# An antibody Fv against a Nocardia Mce-associated membrane protein

The starting design is an antibody Fv that sits across helices, strands and loops of its target, the Mce-associated membrane protein of Nocardia huaxiensis. All structures and binding changes described here are computed predictions, not laboratory measurements.

Target sequence: MAHADIGTGSAGFGQNDEQRAESIASDYAVGAATVDYRDFDSWQQRLKANTTPQLAAEFDGSAAQLREIIVPLRWVSTASLLAAKVISSSNGVYQVDVFIDSTATTTQSPSPVRTTITYKLTVDRNQGWKISDVSGNQF

Starting design: VH: EVQLVESGGGLVQPGGSLRLSCAASGFPKFFRYIHWVRQAPGKGLEWVAYIDLSDGSTYYADSVKGRFTISADTSKNTAYLQMNSLRAEDTAVYYCARSLTSYTDGLYFFDYWGQGTLVTVSS VL: DIQMTQSPSSLSASVGDRVTITCRASQSISYYLAWYQQKPGKAPKLLIYSVYILRSGVPSRFSGSRSGTDFTLTISSLQPEDFATYYCQQYDSPPFTFGQGTKVEIK

Predicted structure:
Amino acid sequence: MAHADIGTGSAGFGQNDEQRAESIASDYAVGAATVDYRDFDSWQQRLKANTTPQLAAEFDGSAAQLREIIVPLRWVSTASLLAAKVISSSNGVYQVDVFIDSTATTTQSPSPVRTTITYKLTVDRNQGWKISDVSGNQF
Amino acid sequence: EVQLVESGGGLVQPGGSLRLSCAASGFPKFFRYIHWVRQAPGKGLEWVAYIDLSDGSTYYADSVKGRFTISADTSKNTAYLQMNSLRAEDTAVYYCARSLTSYTDGLYFFDYWGQGTLVTVSS
Amino acid sequence: DIQMTQSPSSLSASVGDRVTITCRASQSISYYLAWYQQKPGKAPKLLIYSVYILRSGVPSRFSGSRSGTDFTLTISSLQPEDFATYYCQQYDSPPFTFGQGTKVEIK
């Protein structure tokens, strides 16, 4: 017998599900890294888009503090996807690393500043393919 | 409420070791950096080190490089400063500090400070 | 390393005076410059970042300016609570160095 592996947890999710998790995480990360201080409310909505209610509430709790930095600095940024990779998965929950090339303009420099941003995202198929956690730059 | 609380200061002999802790709470998401800044009695502020919480990378002032190690335990919301081969000139109040928020580079000013912990290397 | 040369080391002033404190960077730091106030026995408090931006809750009598690598903190009308030590800090590149401090004392 070819030693076929039937029904294992990680093998059971298939390449299509991993690609879907990577696409969902990538779209979220690009939105999160796209900032325009003139329309902070749109950015706040993108941070909450396609997230679980619990994560959306956390972003609402942070909004005032984020506005106090972004608006006075006149932050404008663009974002493009460098890569997205499922690092692990279990029972329909995917851990995805997303790498974003971001260029930001602020009052701190006359020239745009280019950085790489890493997002560590959890995508949960069991919660309708929503982002359930963002953990790259936090305690 | 946003808080930083240092602990672990005390009296130590030259050549000795001490580990400081910086417990953080109440910060919003998208933070990357914790810094240590020190102030010798009656003197000015001296930046010591940072850790980038996203990848664990570190940077040290030349005055402490090779003797101090900064680390973090994100499950405990705590950063550490391990101080080895202590010298009299390391006597200072040690602050941990960070900006209000940043998920990217360029925000290395210190909006939040702990109240500091005193390290005395016997003189 | 970027050196921050702050002057004067101390000054005496009266309530109501206009006070200026100067900080010079040893190389270009663009607008990556912050100012702090520190009272005895307390942690420093951020006043200004990005040369010009007042931190929330900082009175409008505080302002910052830049000419090349020379930076100035101005207190337009000194108040009793402004007697403290002031520090500049560059945050362009590590090590993120501070000026030596300026003690503002009652005349």

Numbering is sequential along each chain and follows no antibody scheme. In CDR-H1, heavy Phe30 nestles against target Leu47, Phe59, Tyr119 and Val134, while CDR-H3 reaches target Gln65, Ile69, Trp75 and Ile117. The light chain covers target Glu68, Pro72 and Leu73, and both chains meet the loop bearing target Gln108. Each candidate is made from, and compared with, the best design so far, called the parent.

## CDR-H3 and the helical face

The first candidate mutates heavy leucine 100, which rests against target Gln65 and Ile69, to aspartate. Predicted affinity falls sharply. No reliable pose emerges, but a likely cause is the cost of stripping water from a carboxylate beside a hydrophobic isoleucine.

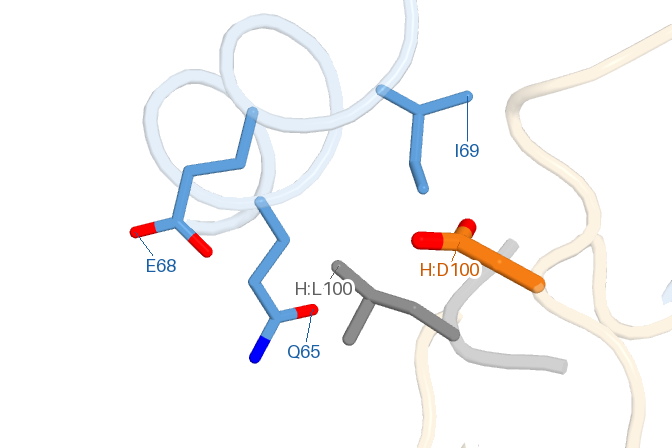
Heavy leucine 100 (gray) to aspartate (orange), overlaid on the parent's pose, with target Gln65, Glu68 and Ile69 in blue. The close-ups each come from a single predicted structure, whose polar contacts are dashed; the text counts only contacts that most of the models share.

The same heavy leucine 100 next becomes isoleucine. Modelled in complex, this candidate seems no different as a binder, so leucine stays. Isoleucine keeps the contacts with target Gln65 and Ile69, suggesting that hydrophobic bulk matters more here than where the side chain branches.

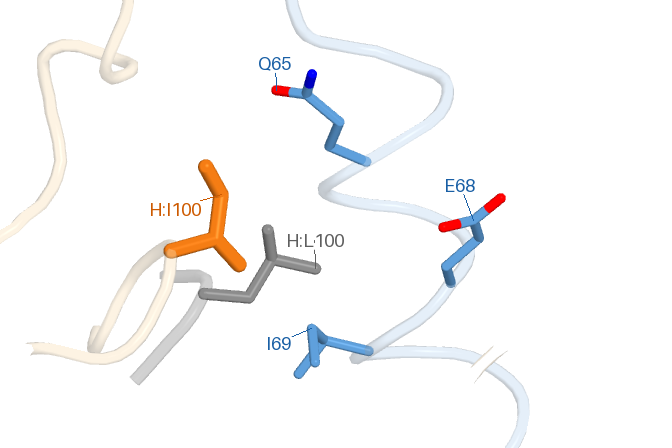
Heavy leucine 100 to isoleucine, with target Gln65, Glu68 and Ile69.

Further along CDR-H3, heavy phenylalanine 109, which only grazes target Ile69 and Gln108, changes to serine. Set against the parent, this is predicted to be a far weaker binder. It cannot be placed confidently on the target. Such faint contacts hardly explain the loss, so the ring may be supporting the loop from within the antibody.

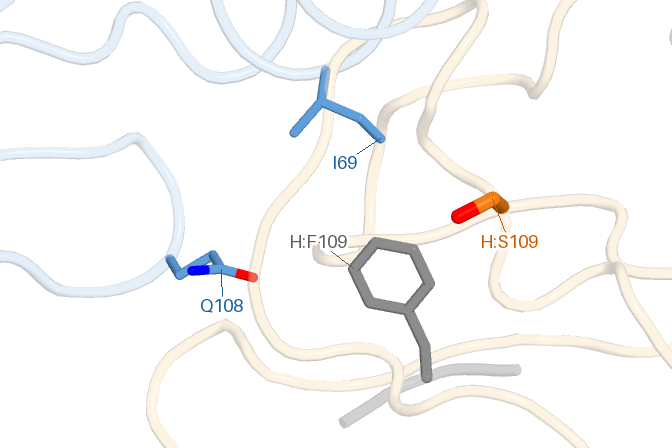
Heavy phenylalanine 109 to serine, overlaid on the parent's pose, with target Ile69 and Gln108.

## Around the target's helices

In CDR-H1, heavy proline 28, lying against target Ser62 and Gln65, is mutated to phenylalanine. This enhances predicted affinity, and the candidate becomes the parent.

The new ring merely brushes target Ser62, but the pose shifts. Heavy Arg98 gains a hydrogen bond to target Gln65, and heavy Thr104 moves from target Trp75 to target Ala104 and Thr115. Light Ser50 loses its hydrogen bond to target Thr107, and light Arg55 its salt bridge with target Glu68. The benefit probably comes from this reseating more than from the ring's own contact.

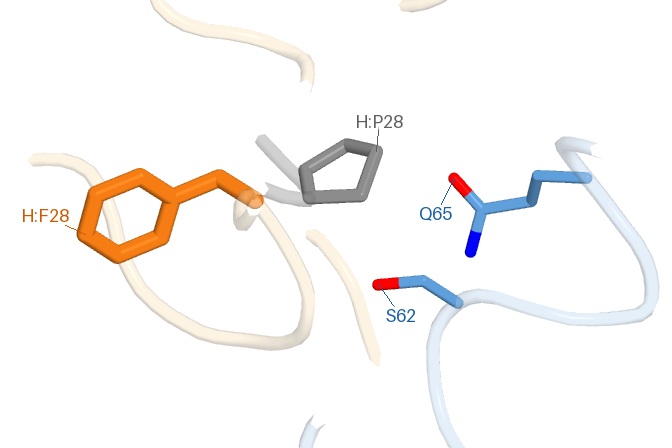
Heavy proline 28 to phenylalanine, with target Ser62 and Gln65.

Light isoleucine 53, a CDR-L2 residue covering target Pro72 and Leu73, becomes methionine. Judged against the parent, the mutation diminishes computed binding. Methionine holds target Pro72 but loses target Leu73; a compact, branched side chain may fit this patch better than a long, flexible one.

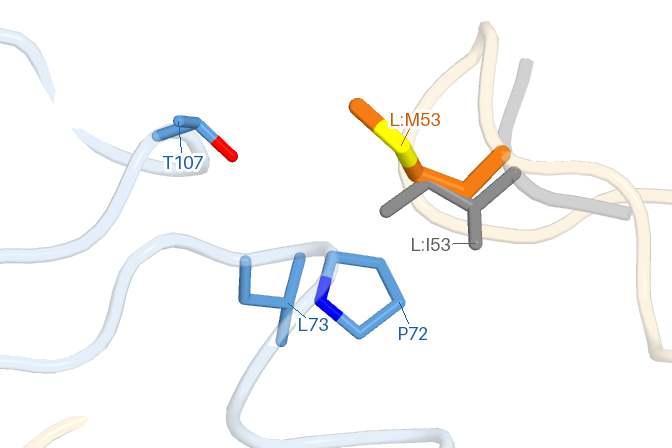
Light isoleucine 53 to methionine, with target Pro72, Leu73 and Thr107.

At the base of CDR-H3, heavy arginine 98, now hydrogen-bonded to target Gln65, changes to glycine. Predicted recognition of the target is far poorer, and no dependable pose is found. Glycine cannot supply the side-chain bond and may also loosen the loop, two effects this candidate cannot separate.

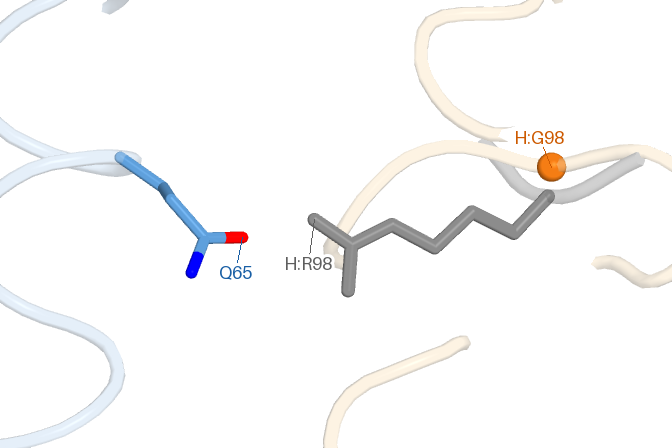
Heavy arginine 98 to glycine, overlaid on the parent's pose, with target Gln65.

## The target's Gln108 loop and the heavy-chain rim

In CDR-L3, light tyrosine 91, which leans on target Gln108 and hydrogen-bonds to it, is mutated to leucine. Expected affinity is sharply down. The complex is too uncertain to read contacts from, but leucine has neither the hydroxyl nor the flat ring, and either could matter beside a glutamine amide.

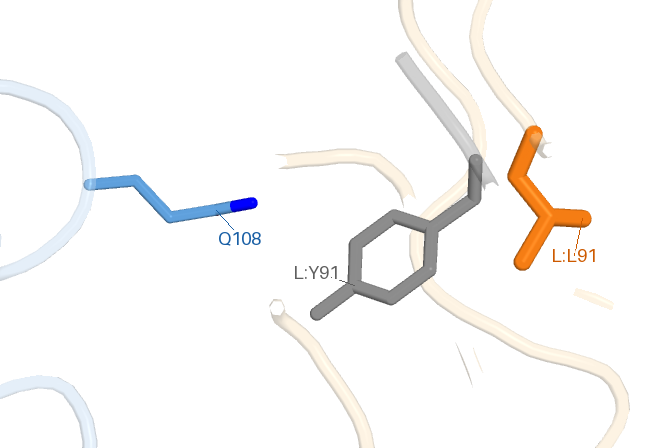
Light tyrosine 91 to leucine, with target Gln108.

Heavy phenylalanine 27, in CDR-H1 and scarcely in contact with target Ser62, becomes threonine. In the modelled complex, this appears to be a much weaker binder. Threonine makes no lasting target contact. Heavy Phe30 loses target Leu47, heavy Tyr103 loses target Asn137, and heavy Thr104 trades target Ala104 for Trp75. These scattered changes suggest that the ring braces CDR-H1 and so helps position other residues.

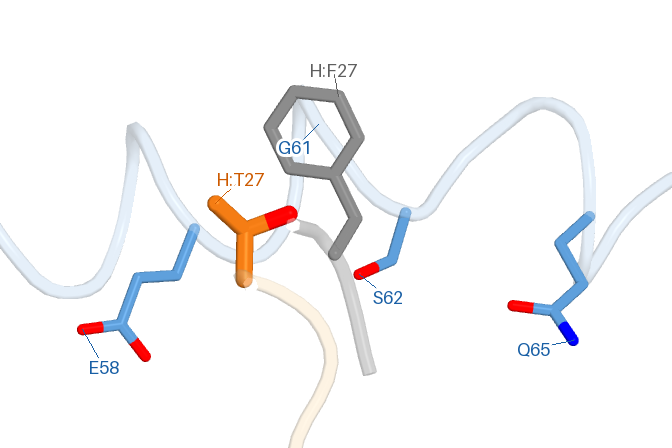
Heavy phenylalanine 27 to threonine, with target Glu58, Gly61, Ser62 and Gln65.

In CDR-H2, heavy serine 54, hydrogen-bonded to target Asn137, changes to threonine. Beside the parent, this is an equivalent binder by prediction, and serine is retained. Threonine gives up the bond and settles against target Gly136. Either the exchange is even or neither contact contributes much.

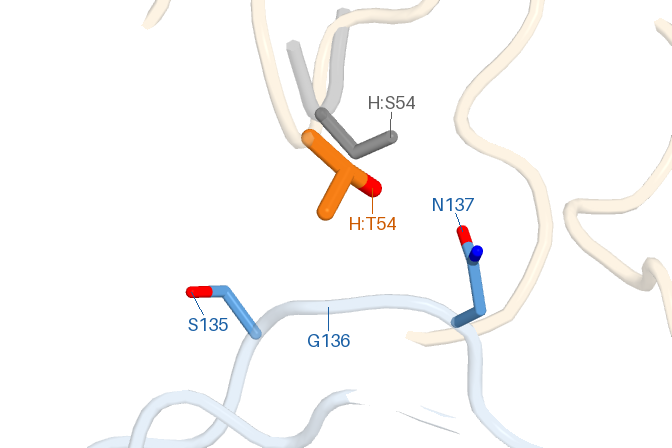
Heavy serine 54 to threonine, with target Ser135, Gly136 and Asn137.

Heavy tyrosine 112, which ends CDR-H3 and just reaches target Gln65, is mutated to serine. This seems to reduce affinity in the model. Serine still skims target Gln65, and heavy Phe27 picks up target Glu58, but heavy Thr104 loses target Thr115 and heavy Leu107 loses target Ile69. The tyrosine may therefore help hold CDR-H3 against the target.

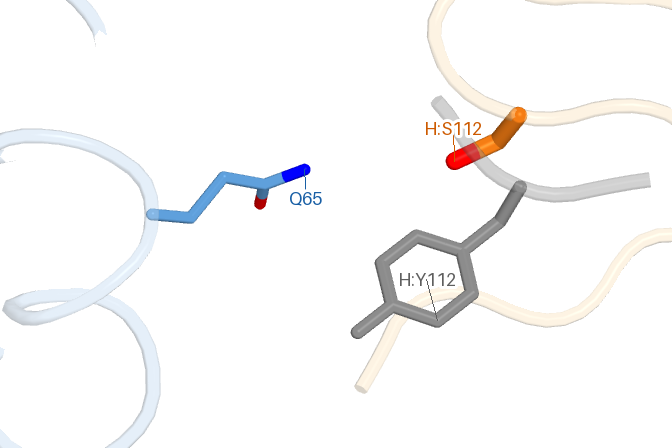
Heavy tyrosine 112 to serine, with target Gln65.

Light tyrosine 91, the packing and hydrogen-bonding partner of target Gln108, now becomes histidine. Relative to the parent, the mutation greatly weakens predicted binding. Histidine has no consistent contact with the target. Heavy Thr104 leaves target Ala104 and Thr115, and heavy Asp105 loses its hydrogen bond to target Thr106, although heavy Phe27 gains target Glu58 and Ser62 and heavy Tyr103 gains target Thr115. Since neither leucine nor a smaller polar ring substitutes, the position probably needs tyrosine's combination of bulk and a far-reaching hydroxyl.

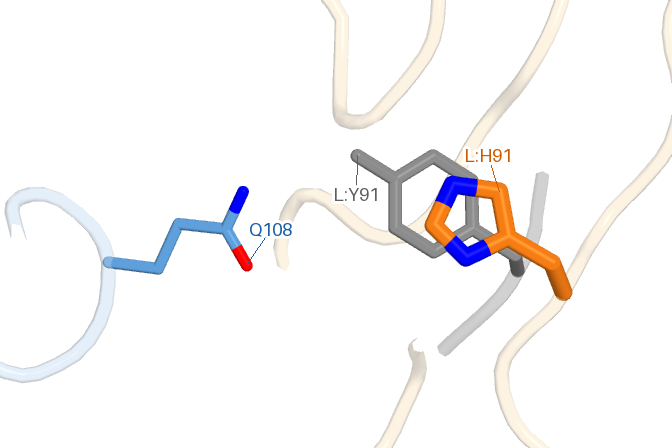
Light tyrosine 91 to histidine, with target Gln108.

## The CDR-H3 tip and the first CDR of each chain

Heavy glycine 106, whose backbone hydrogen-bonds to target Gln108, changes to proline. Computed recognition is better, and this candidate, which also carries heavy Phe28, becomes the parent. The backbone bond persists, while heavy Phe30 gains target Phe139 and light Ser56 loses a hydrogen bond to target Glu68. These contacts offer no clear explanation. Proline restricts the backbone and may hold the CDR-H3 tip near its bound shape.

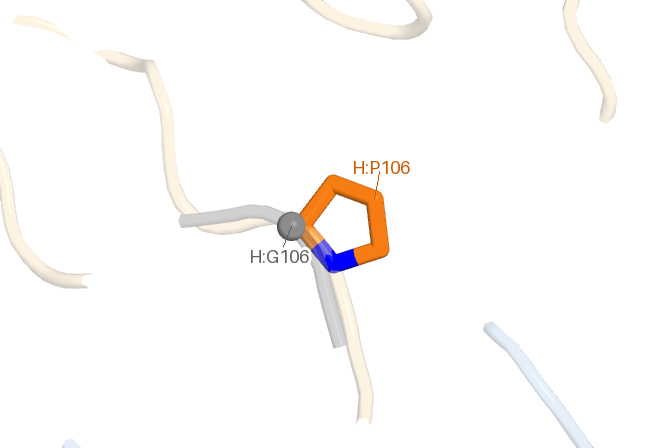
Heavy glycine 106 to proline, with no target residue near enough to draw.

Heavy phenylalanine 28, which in this parent lies against target Gly61 and Ser62, is mutated to isoleucine. Predicted affinity is about level, and phenylalanine stays. Isoleucine finds no stable contact, and heavy Phe30 lets go of target Phe139. Those contacts thus look dispensable, and the earlier gain at this position may owe more to removing proline than to adding a ring.

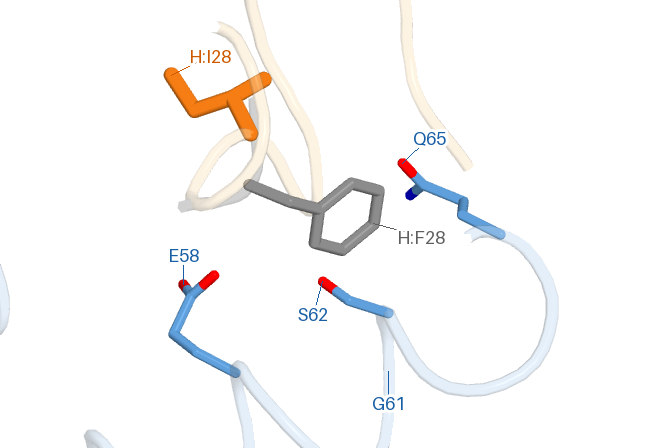
Heavy phenylalanine 28 to isoleucine, with target Glu58, Gly61, Ser62 and Gln65.

Nearby, heavy phenylalanine 31, which has no persistent target contact, becomes tryptophan. Modelled with the target, the candidate looks much the same as a binder and is not kept. The larger ring reaches target Gln65 and Leu66, and light Ser56 regains its bond to target Glu68. The cost of accommodating tryptophan may offset these additions.

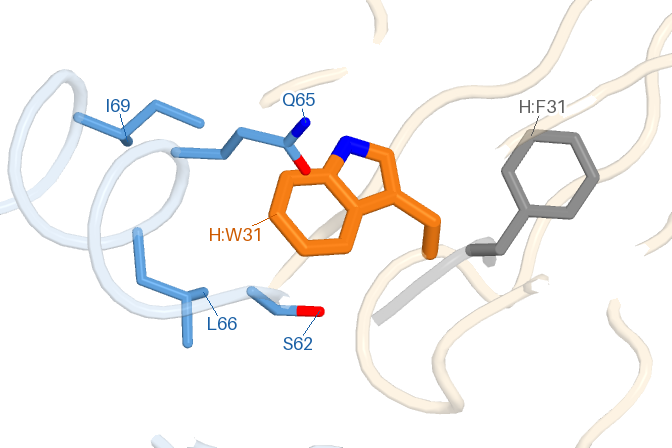
Heavy phenylalanine 31 to tryptophan, with target Ser62, Gln65, Leu66 and Ile69.

Heavy lysine 29, which touches target Leu55 and forms a salt bridge with target Asp133, changes to leucine. The candidate is predicted to bind about as well as the parent, which stands. Leucine meets target Phe59, and heavy Arg32 gains a hydrogen bond to the backbone of target Val134. These may compensate for the salt bridge, or the bridge may be worth little, as is common near solvent.

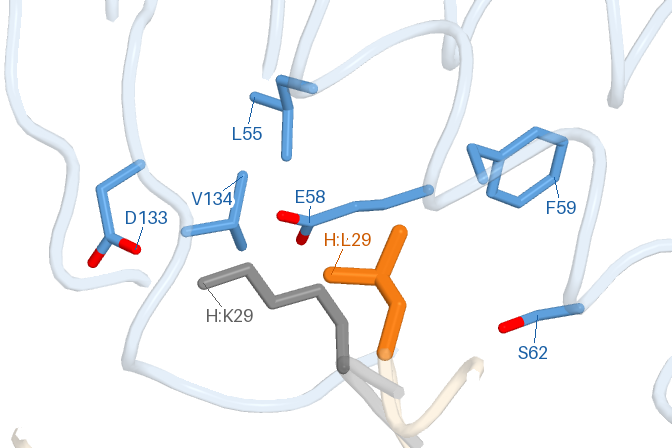
Heavy lysine 29 to leucine, with target residues including Leu55, Phe59, Asp133 and Val134.

Back in CDR-H3, heavy leucine 107, tucked against target Ile69 and Trp75, is mutated to serine. This severely diminishes expected affinity. Serine keeps no steady hold on the target, and the pose moves. Heavy Tyr103 now meets target Trp75, but heavy Phe30 loses target Leu66, heavy Thr104 loses target Thr115, and heavy Arg98 no longer bonds to target Gln65. Leucine likely serves as a hydrophobic anchor that a small polar residue cannot replace.

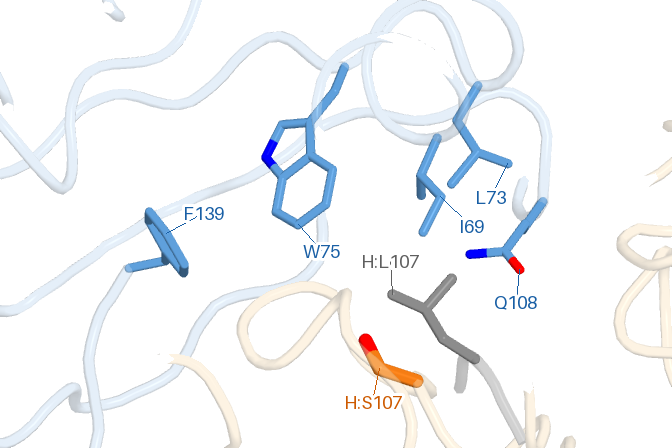
Heavy leucine 107 to serine, with target Ile69, Leu73, Trp75, Gln108 and Phe139.

In CDR-L1, light tyrosine 31, resting on target Gln108, becomes lysine. Judged against the parent, the mutation leaves predicted binding essentially unchanged and is not carried forward. Lysine still lies against target Gln108 and adds a hydrogen bond to the backbone of target Thr107, while light Ser56 bonds to target Glu68. Lysine's long hydrocarbon stem plausibly stands in for the ring.

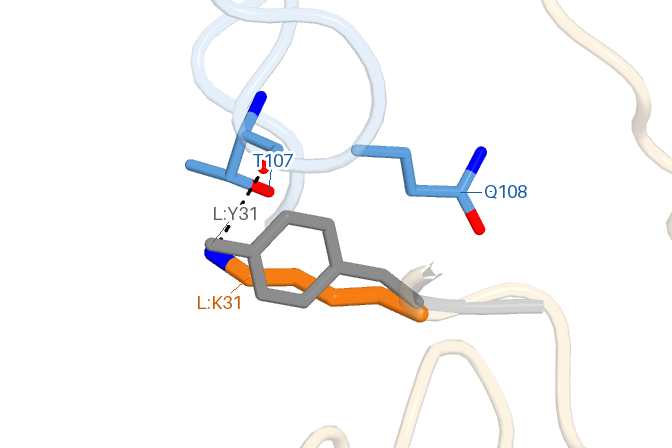
Light tyrosine 31 to lysine, with target Thr107 and Gln108.

## The whole interface

The best design combines heavy proline 28 to phenylalanine with heavy glycine 106 to proline. It is predicted to bind far better than the starting design, and its interface is modelled with confidence.

Final design: VH: EVQLVESGGGLVQPGGSLRLSCAASGFFKFFRYIHWVRQAPGKGLEWVAYIDLSDGSTYYADSVKGRFTISADTSKNTAYLQMNSLRAEDTAVYYCARSLTSYTDPLYFFDYWGQGTLVTVSS VL: DIQMTQSPSSLSASVGDRVTITCRASQSISYYLAWYQQKPGKAPKLLIYSVYILRSGVPSRFSGSRSGTDFTLTISSLQPEDFATYYCQQYDSPPFTFGQGTKVEIK

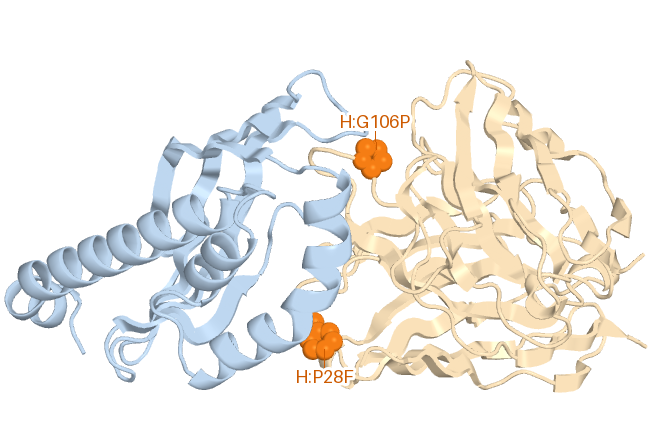
The final complex, with the target pale blue, the binder pale orange, and the side chains of heavy Phe28 and Pro106 as orange spheres.

The predictions favor hydrophobic side chains over target Ile69, Pro72, Leu73 and Trp75: leucine at heavy 107, leucine or isoleucine at heavy 100, and isoleucine at light 53. They also favor long hydrogen-bonding partners for the target's glutamines, heavy Arg98 for target Gln65 and light Tyr91 for target Gln108. Heavy Phe30 and Asp105 make extensive modelled contacts too, although no mutation tests them.

Loop shape appears to matter as well. The models prefer proline at heavy 106, phenylalanine or isoleucine at heavy 28, and aromatic rings at heavy 27, 109 and 112, even where target contact is faint. Heavy 29, 31 and 54 and light 31 each tolerate the substitution tried, without predicted gain. The changes to avoid, by these predictions, are a negative charge at heavy 100, methionine at light 53, shorter side chains at heavy 98 or light 91, and small polar residues in place of heavy Leu107 or the supporting rings.